The target was the flagellar protein FliJ from Sphingomonadaceae, a component of the machinery that exports flagellar building blocks. Its binding site ran along a mostly helical surface, where a strip of leucines and methionines lay between polar and charged side chains.

Target sequence: MKKILKSRQRILGMRETQLRIATGESAAARGSETNLEQRRDQLKALSVHMHKAGNDCREGRSLHAQLELVERLQRAGDQMETAIGQARQHTARMERQRIAAYQKREMADRLVGRAKTSVEAETDRKLSEQPRALPRRAMERSA

Starting minibinder: MKKEKKIKKLKELLAIIKLAIDVLKSEIKAIKFNKKVSKNSNSKSSKTLKKIIKDLKELKKDFEEFYKEKKKRLKELEKEE

Structure prediction before any mutation:
């Protein structure tokens, strides 16, 4: 009984550690996803501002170079969608792992509780069955 | 008057180019961090992110060169009467 309780308490501790790690990994994945989305938005807004400023400041060959750079900014923004998509998939994986770790911790916690209840019941049964000075008088009383 | 308007517009362009350089630098950092955090061992996904980083670094370098060119032009305009 007490060996089983100790074993289950050890497993619970391991599950708690695994849940903390998975929670941190999920939070980091979400933070990375959000950061990429913010940078994409900044890059796209910048390409618009750059294009408008170029149209207002037309100077021949220099304008051609500027428009080429604006085009490359726009393509870079589109490439960010690929990186964001990968970050979203990773976030989903980490969240599934966190939920699984939470469920395992919950199961281990219930098993510890059952083992504690079994240990308490065994202890109570042994105390009620053991002879002692008062229990012998109690047995005579009940007889 | 017309010259002063050109100077003003060129200063506005230079500010935008400098902001572009800063944004590109931050973007490169964000993608590098995402690559590290994802622990994605997929060869195709990792190769794609490396290409994006390379393209952004080249673009940032070209913006830095463009900034220098426009800054030089601004100094020339400011020296003219």
């Amino acid at each position: 009984m007490k060996k089983i309780l100790k074993s289950r308490q050890r497993i619970l501790g391991m599950r708690e550690t695994q849940l903390r790690i998975a929670t941190g990994e999920s939070a980091a994945a979400r933070g990375s996803e959000t950061n990429l989305e913010q940078r994409r938005d900044q890059l796209k807004a910048l390409s618009v501002h750059m294009h408008k400023a170029g149209n207002d400041c037309r100077e021949g060959r220099s304008l051609h170079a500027q428009l080429e750079l604006v085009e490359r900014l726009q393509r870079a923004g589109d490439q960010m969608e690929t990186a964001i998509g990968q970050a979203r998939q990773h976030t989903a994986r980490m969240e599934r792992q966190r939920i699984a770790a939470y469920q395992k911790r919950e199961m281990a916690d219930r098993l510890v509780g059952r083992a504690k209840t079994s240990v308490e019941a065994e202890t109570d049964r042994k105390l009620s069955e053991q002879p002692r000075a008062l229990p012998r008088r109690a047995m005579e009383r009940s007889a | 008057m017309k010259k002063e308007k050109k100077i003003k517009k060129l200063k506005e362009l230079l500010a935008i180019i400098k902001l572009a350089i800063d944004v590109l630098k931050s973007e490169i950092k964000a993608i590098k961090f995402n690559k590290k955090v994802s622990k994605n061992s997929n060869s195709k996904s990792s190769k794609t992110l490396k290409k994006i980083i390379k393209d952004l670094k080249e673009l940032k370098k070209d913006f830095e060169e463009f900034y220098k060119e426009k800054k030089k032009r601004l100094k020339e305009l400011e020296k003219e009467e």

The 81-residue binder laid two helices against this strip. Its first helix covered target Leu43, Leu46, Met50 and Met80, while its second met target Leu69 and Leu73 and made polar contacts alongside them. All structures and binding effects described here were computed, and none was tested by experiment. Each variant carried binder mutations and was compared with the parent sequence, the best design up to that point.

## Variant 1: positions 13, 58 and 73

Leu13 was changed to Tyr, Glu58 to Phe and Arg73 to Phe. Leu13 had rested against target Gln66, Glu58 had grazed target Arg72, and Arg73 had formed a salt bridge with target Glu59. The variant scored below the parent sequence and was dropped.

Tyr13 reached target Met50, Ala65 and Gln66, but neither phenylalanine found a firm partner, and the binder shifted. Losing the salt bridge may have outweighed the added packing.

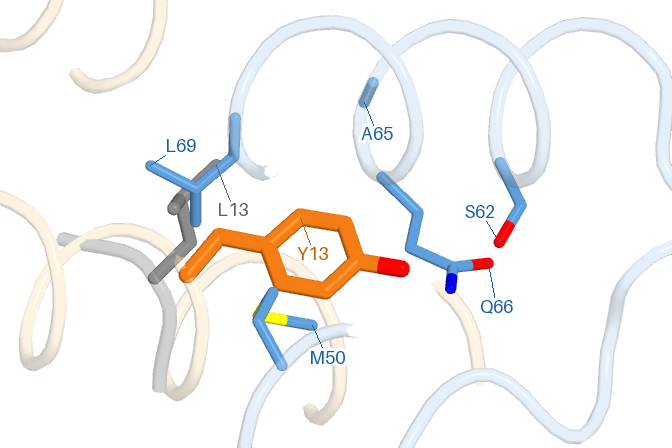
Binder Leu13 (gray) to Tyr (orange) near target Met50, Ala65 and Gln66 (blue), with the old binder overlaid on the new pose. Dashes in these pictures mark polar contacts in a single prediction; some don't hold up in repeat predictions, and the text doesn't count them.

## Variant 2: positions 20, 31, 37 and 52

The mutations were Ala20 to Val, Ile31 to Arg, Val37 to Gln and Ile52 to Gln. The original residues had touched target Leu46, Met80, His90 (lightly) and Gln79, respectively. Predicted binding was greatly reduced.

The binder could not be placed reliably. Putting charged arginine beside a methionine was one plausible cost, though the mutations could not be separated.

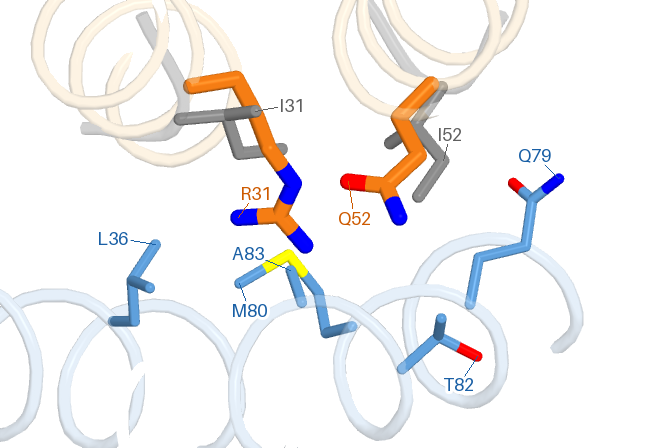
Ile31 to Arg and Ile52 to Gln, overlaid on the earlier pose near target Gln79, Met80 and Ala83.

## Variant 3: positions 20 and 59

This variant changed Ala20, beside target Leu46, to Ile, and Leu59, which lay against target Arg72 and Leu73, to Glu. It was far inferior by the score.

Ile20 added contacts with target Met50 and Leu73, whereas Glu59 kept only Arg72, and binder Leu24 also lost target Leu73. A carboxylate probably suited this nonpolar patch poorly, and the larger residue at 20 may have crowded it.

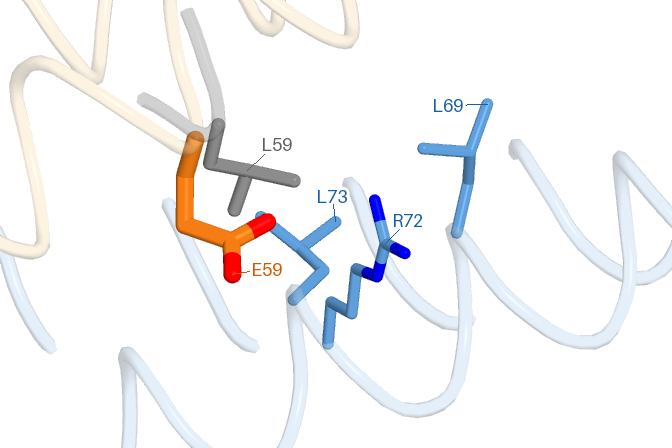
Leu59 to Glu beside target Leu69, Arg72 and Leu73.

## Variant 4: positions 30 and 58

Ala30 was mutated to His and Glu58 to Tyr. Both had been marginal, the first brushing target Asn35, Leu36 and Arg39, the second target Arg72. By the model, the variant was less likely to bind.

His30 only skimmed target Asn35, and Tyr58 had no lasting partner. The binder shifted and lost the same first-helix contacts as in variant 1, casting some suspicion on the aromatic residue both placed at 58.

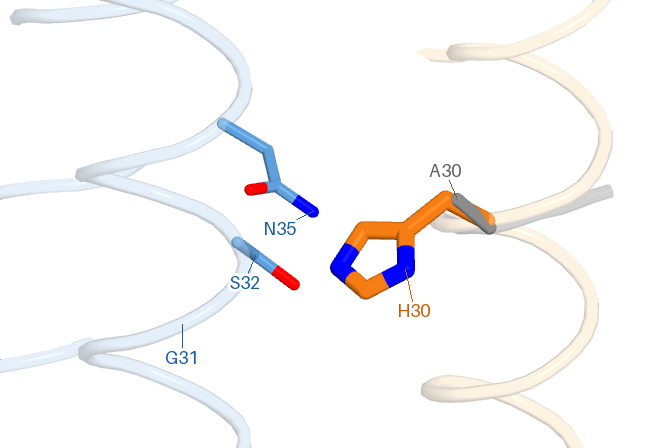
Ala30 to His near target Gly31, Ser32 and Asn35, with the old binder overlaid on the new pose.

## Variant 5: positions 45, 66 and 71

In the second helix, Ser45 went to Asp, Phe66 to Ser and Lys71 to Glu. Ser45 had grazed target Gln86, Phe66 had covered target Met50, Gln66 and Leu69, and Lys71 had lacked a stable contact. Predicted binding was essentially unchanged, and the parent sequence was kept.

Asp45 settled against target Gln86, while Ser66 scarcely reached target Leu69. Either the ring was dispensable or the other mutations offset its loss.

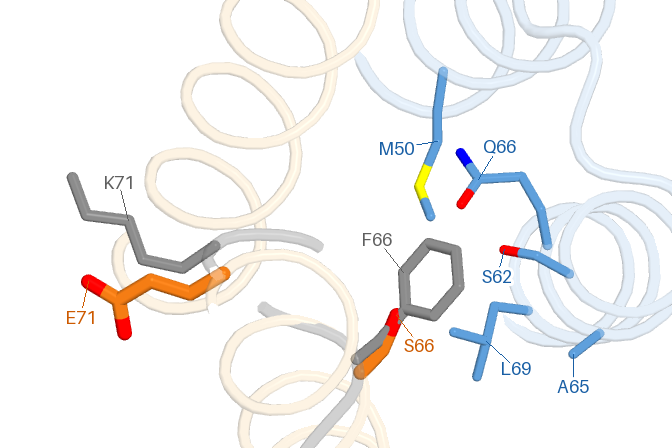
Phe66 to Ser and Lys71 to Glu, with target Met50, Gln66 and Leu69.

## Variant 6: positions 31 and 55

Ile31, which had leaned on target Met80, was changed to Ala, and Asp55, hydrogen-bonded to target Gln79, to Gln. The pair was predicted to diminish binding sharply.

No dependable complex emerged. The original residues held adjacent target positions from different binder helices, so changing both may have loosened that region from two sides.

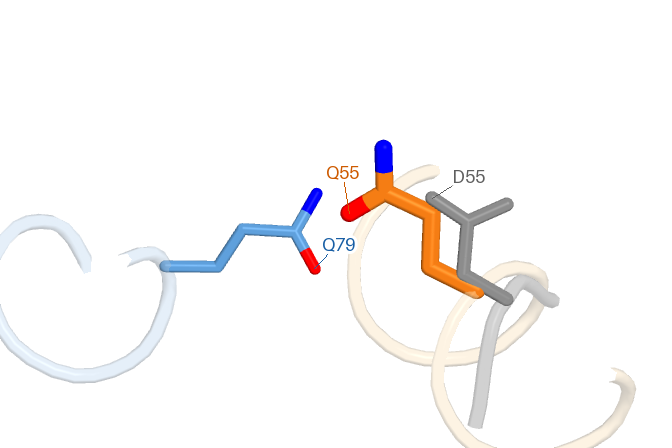
Asp55 to Gln beside target Gln79, with the variant overlaid on the earlier pose.

## Variant 7: positions 30, 49 and 59

Ala30 was changed to Thr, Leu49 to Ile and Leu59 to Phe. Ala30 had sat loosely near target Leu36, Leu49 against target Ala83, and Leu59 against target Arg72 and Leu73. The result scored far below the parent sequence.

Its position on the target was uncertain. Both leucine replacements remained hydrophobic, so shape may have mattered, since phenylalanine is bulkier and isoleucine, like threonine, branches close to the backbone.

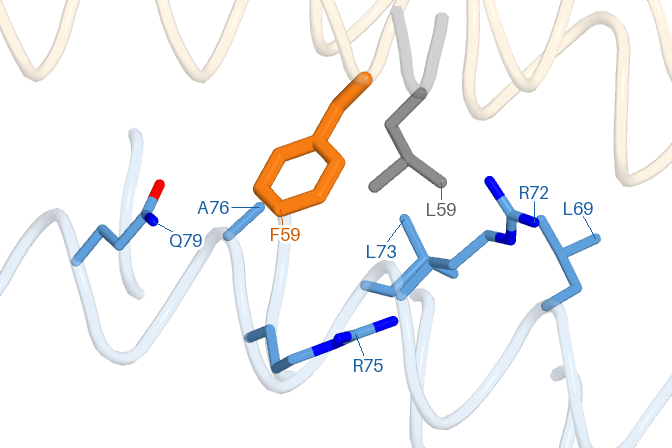
Leu59 to Phe among target Arg72, Leu73 and Ala76.

## Variant 8: positions 19, 30 and 41

Along the first helix, Leu19 went to Ala, Ala30 to Asn and Ser41 to Glu. Leu19 had contacted target Leu46, Ala30 had brushed target Asn35, Leu36 and Arg39, and Ser41 had lacked a consistent partner. Predicted binding was improved, and this variant became the parent sequence.

Glu41 formed a salt bridge with target Arg93 and a hydrogen bond with target His90. Asn30 met target Leu36, and Ala19 still reached target Leu46. The long acidic side chain plausibly anchored this end of the helix, although its effect was not isolated.

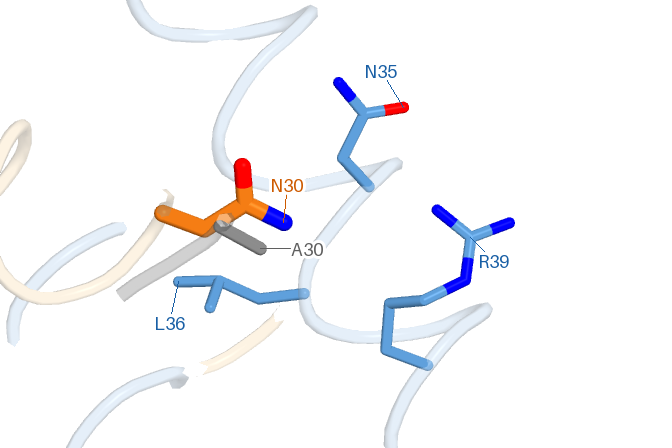
Ala30 to Asn beside target Asn35, Leu36 and Arg39.

## Variant 9: positions 19 and 20

Ala19 was mutated to Ile and Ala20 to Phe. The first had rested on target Leu46, and the second had lightly touched target Leu46 and Leu73. The model made this variant much less likely to bind.

Phe20 lay against target Leu46, His49 and Met50, but the binder moved, leaving Ile19 unengaged and separating binder Val23 from target Leu43. The ring probably needed more room than the original arrangement allowed.

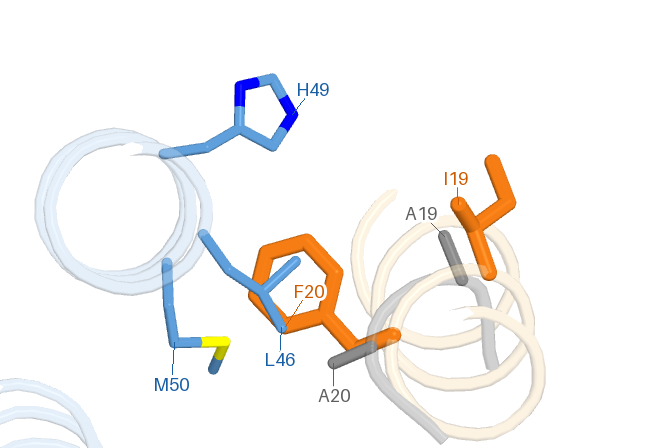
Ala20 to Phe and Ala19 to Ile near target Leu46, His49 and Met50, with the old binder overlaid on the new pose.

## Variant 10: positions 20, 27, 31 and 62

Ala20 to Phe was combined with Glu27 to Phe, Ile31 to Tyr and Asp62 to Ile. Ala20 had skimmed target Leu46 and Leu73. Glu27 had contacted target Arg39, Met80 and the Arg40 backbone, Ile31 had shared Met80, and Asp62 had paired with target Arg72. By the score, the combination was greatly inferior.

No trustworthy arrangement was found. Crowding by the rings and loss of the acids beside target arginines were both possible causes.

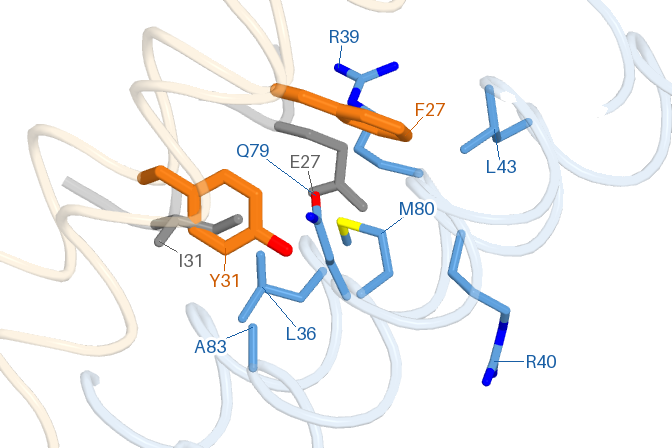
Glu27 to Phe and Ile31 to Tyr near target Arg39, Arg40 and Met80.

## Variant 11: positions 31 and 34

Ile31, against target Met80, was changed to Val, and Asn34, hydrogen-bonded to target Ser32, to Leu. The variant scored above the parent sequence and replaced it.

Val31 preserved the methionine contact, while Leu34 nestled against target Ala83, Gln86 and Ala87. Alanines leave shallow nonpolar spaces on a helix, and covering these may have been worth more than the hydrogen bond.

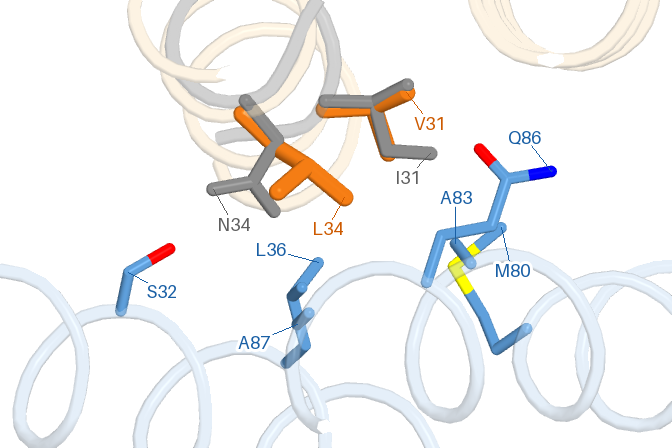
Asn34 to Leu and Ile31 to Val among target Met80, Ala83, Gln86 and Ala87.

## Variant 12: positions 26, 37 and 40

Ser26 went to Leu, Val37 to Ala and Asn40 to Gly. Ser26 had hydrogen-bonded to target Arg39, Val37 had touched target His90, and Asn40 had made no lasting contact. The variant scored about level with the parent sequence and was not adopted.

Leu26 lay along target Arg39 without the hydrogen bond, and Ala37 still met target His90. These contacts apparently tolerated different side chains.

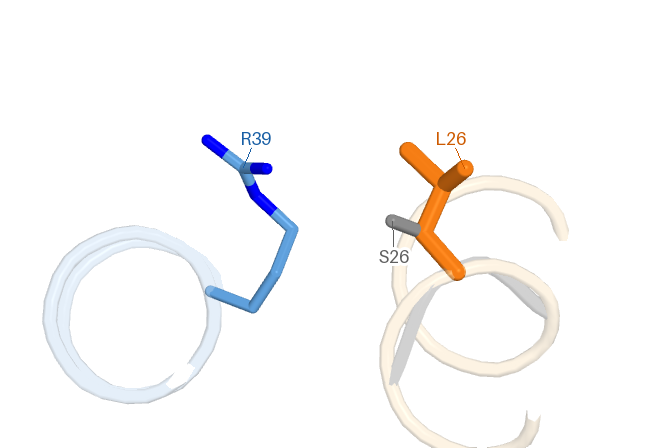
Ser26 to Leu beside target Arg39.

## Variant 13: positions 62 and 69

Asp62, the salt-bridge partner of target Arg72, was mutated to Glu, and Glu69, which had no regular partner, to Ala. Predicted binding stayed about the same, so neither mutation was retained.

Glu62 kept the salt bridge, suggesting that the flexible arginine could accommodate either length of acid.

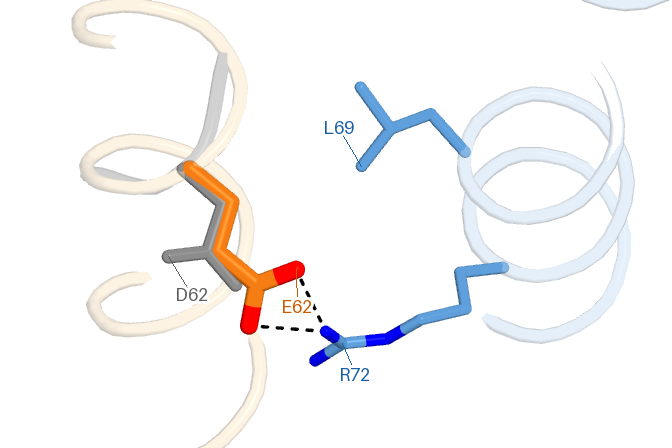
Asp62 to Glu near target Leu69 and Arg72.

## Variant 14: positions 13, 30, 34 and 59

The mutations were Leu13 to Lys, Asn30 to Arg, Leu34 to Asp and Leu59 to Tyr. In order, the old residues had contacted the target at Gln66, at Leu36, around Ala83 and Ala87, and at Arg72 and Leu73. Together the changes were predicted to diminish binding severely.

The complex was too uncertain to assign contacts. Charges at 13 and 34 would be costly to bury, and tyrosine may have been too large at 59.

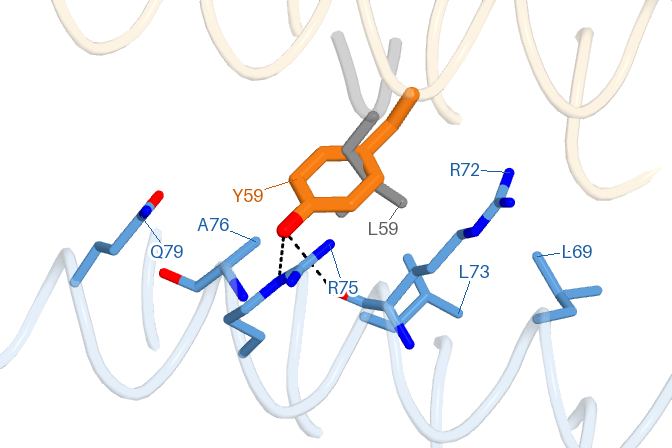
Leu59 to Tyr among target Arg72, Leu73 and Ala76.

## Variant 15: positions 34, 55 and 66

Leu34 was changed to Lys, Asp55 to Phe and Phe66 to Leu. Leu34 had covered the target's alanine patch, Asp55 had hydrogen-bonded to target Gln79, and Phe66 had met target Met50, Gln66 and Leu69. The variant scored far below the parent sequence.

It had no well-defined placement. Since serine had been tolerated at 66 in variant 5, the mutations at 34 and 55 seemed the likelier causes.

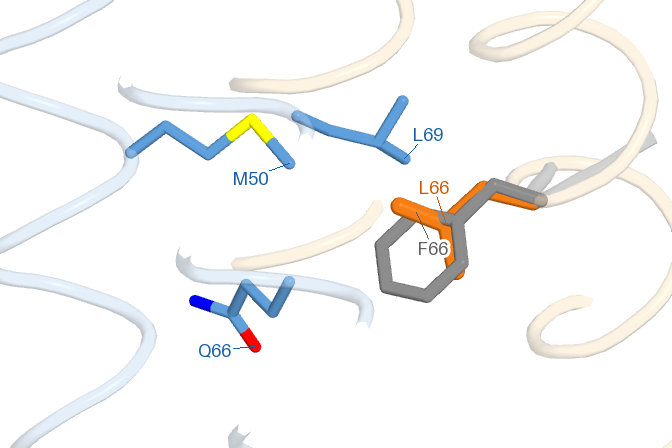
Phe66 to Leu, overlaid on the earlier pose near target Met50, Gln66 and Leu69.

## Variant 16: positions 10 and 27

Leu10, without a stable contact, went to Val, and Glu27, which lay against target Leu36, Arg39 and Met80, to Ile. By the model, binding was about as likely as before, and the parent sequence stayed.

Ile27 touched target Arg39, Leu43 and Met80, but binder Leu24 lost target Leu73 and binder Val31 lost target Met80. A negative charge at 27 appeared unnecessary despite the nearby arginine.

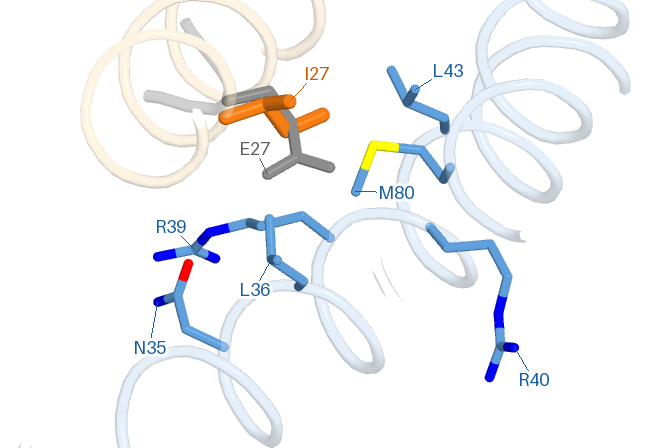
Glu27 to Ile among target Arg39, Leu43 and Met80.

## Variant 17: positions 13, 16, 27 and 45

Leu13 was mutated to Phe, Ile16 to Val, Glu27 to Ser and Ser45 to Asn. Leu13 had touched target Gln66, and Ile16 target His49 and Met50. Glu27 had met target Leu36, Arg39 and Met80, while Ser45 had grazed target Gln86. The variant was superior by the score and became the parent sequence.

Phe13 spread across target Met50, Ala53, Gly54, Cys57 and Gln66. Val16 kept its predecessor's partners, Ser27 retained target Arg39 and Met80, and Asn45 engaged target Gln86. Binder Asn30 gained a hydrogen bond to target Arg39, although binder Lys9 lost its salt bridge to target Asp56. The small target residues probably made room for the flat ring, but the gain belonged to the mutations as a group.

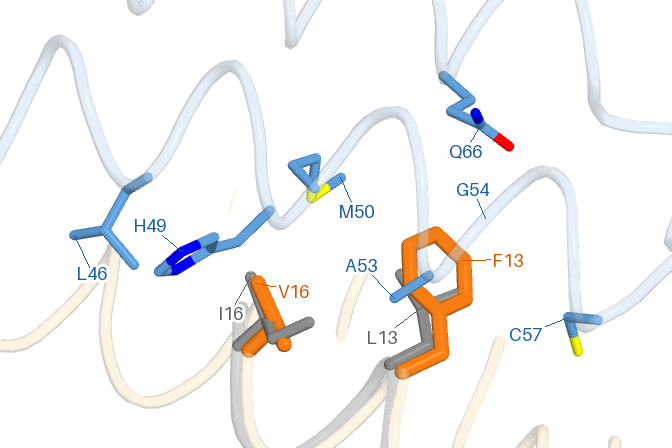
Leu13 to Phe and Ile16 to Val near target His49, Met50, Ala53, Gly54 and Cys57.

## Variant 18: positions 9, 49, 59 and 66

Lys9 went to Leu, Leu49 to Ala, Leu59 to Ser and Phe66 to Gly. Lys9 had touched target Asp56, and the other three had covered the target around Ala83, Leu73 and Leu69, respectively. Predicted binding was reduced, and the mutations were discarded.

Leu9, Ala49 and Ser59 made only glancing contacts, and Gly66 made none that persisted. The binder shifted, drawing its Phe13 away from target Ala53, Gly54 and Cys57. Stripping the second helix of hydrophobic side chains may thus have unsettled the first as well.

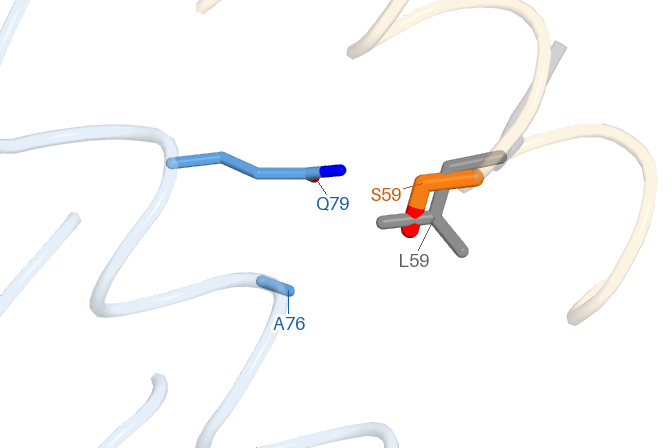
Leu59 to Ser near target Ala76 and Gln79, with the old binder overlaid on the new pose.

## What the predictions favored

The best design was variant 17, which also carried the mutations of variants 8 and 11. It scored far above the starting sequence, and its interface was modeled with confidence.

Final sequence: MKKEKKIKKLKEFLAVIKAAIDVLKSSIKNVKFLKKVSKNENSKNSKTLKKIIKDLKELKKDFEEFYKEKKKRLKELEKEE

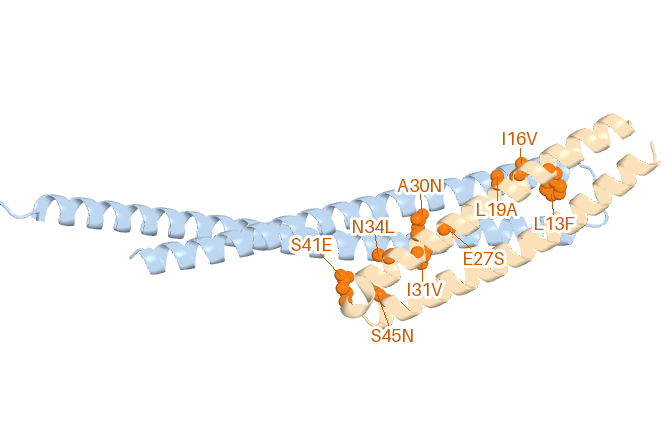
The final complex, with the target in pale blue, the binder in pale orange and side chains that differ from the start as orange spheres.

The predictions favored a long hydrophobic face shared between the binder's helices. Val23, Leu24, Leu59 and Phe63 covered the target's central leucines, with valine or isoleucine at binder position 31 against target Met80. Improved variants extended this face over small target residues, placing Phe13 by target Ala53 and Gly54 and Leu34 by target Ala83 and Ala87.

Around that face, the favored designs matched polar partners: Glu41 with target His90 and Arg93, Asp55 with target Gln79, either acid at 62 with target Arg72, and Arg73 with target Glu59. Binder positions 26, 27, 37 and 66 allowed some variety.

The predictions disfavored variants that enlarged Ala20, replaced Leu59 or Asp55, put a charge at 13, 31 or 34, or placed an aromatic ring at 58. Because mutations always came in groups, each of these preferences remained an inference. Overall, predicted binding was best when the binder kept its close fit in the middle and added complementary contacts toward the ends.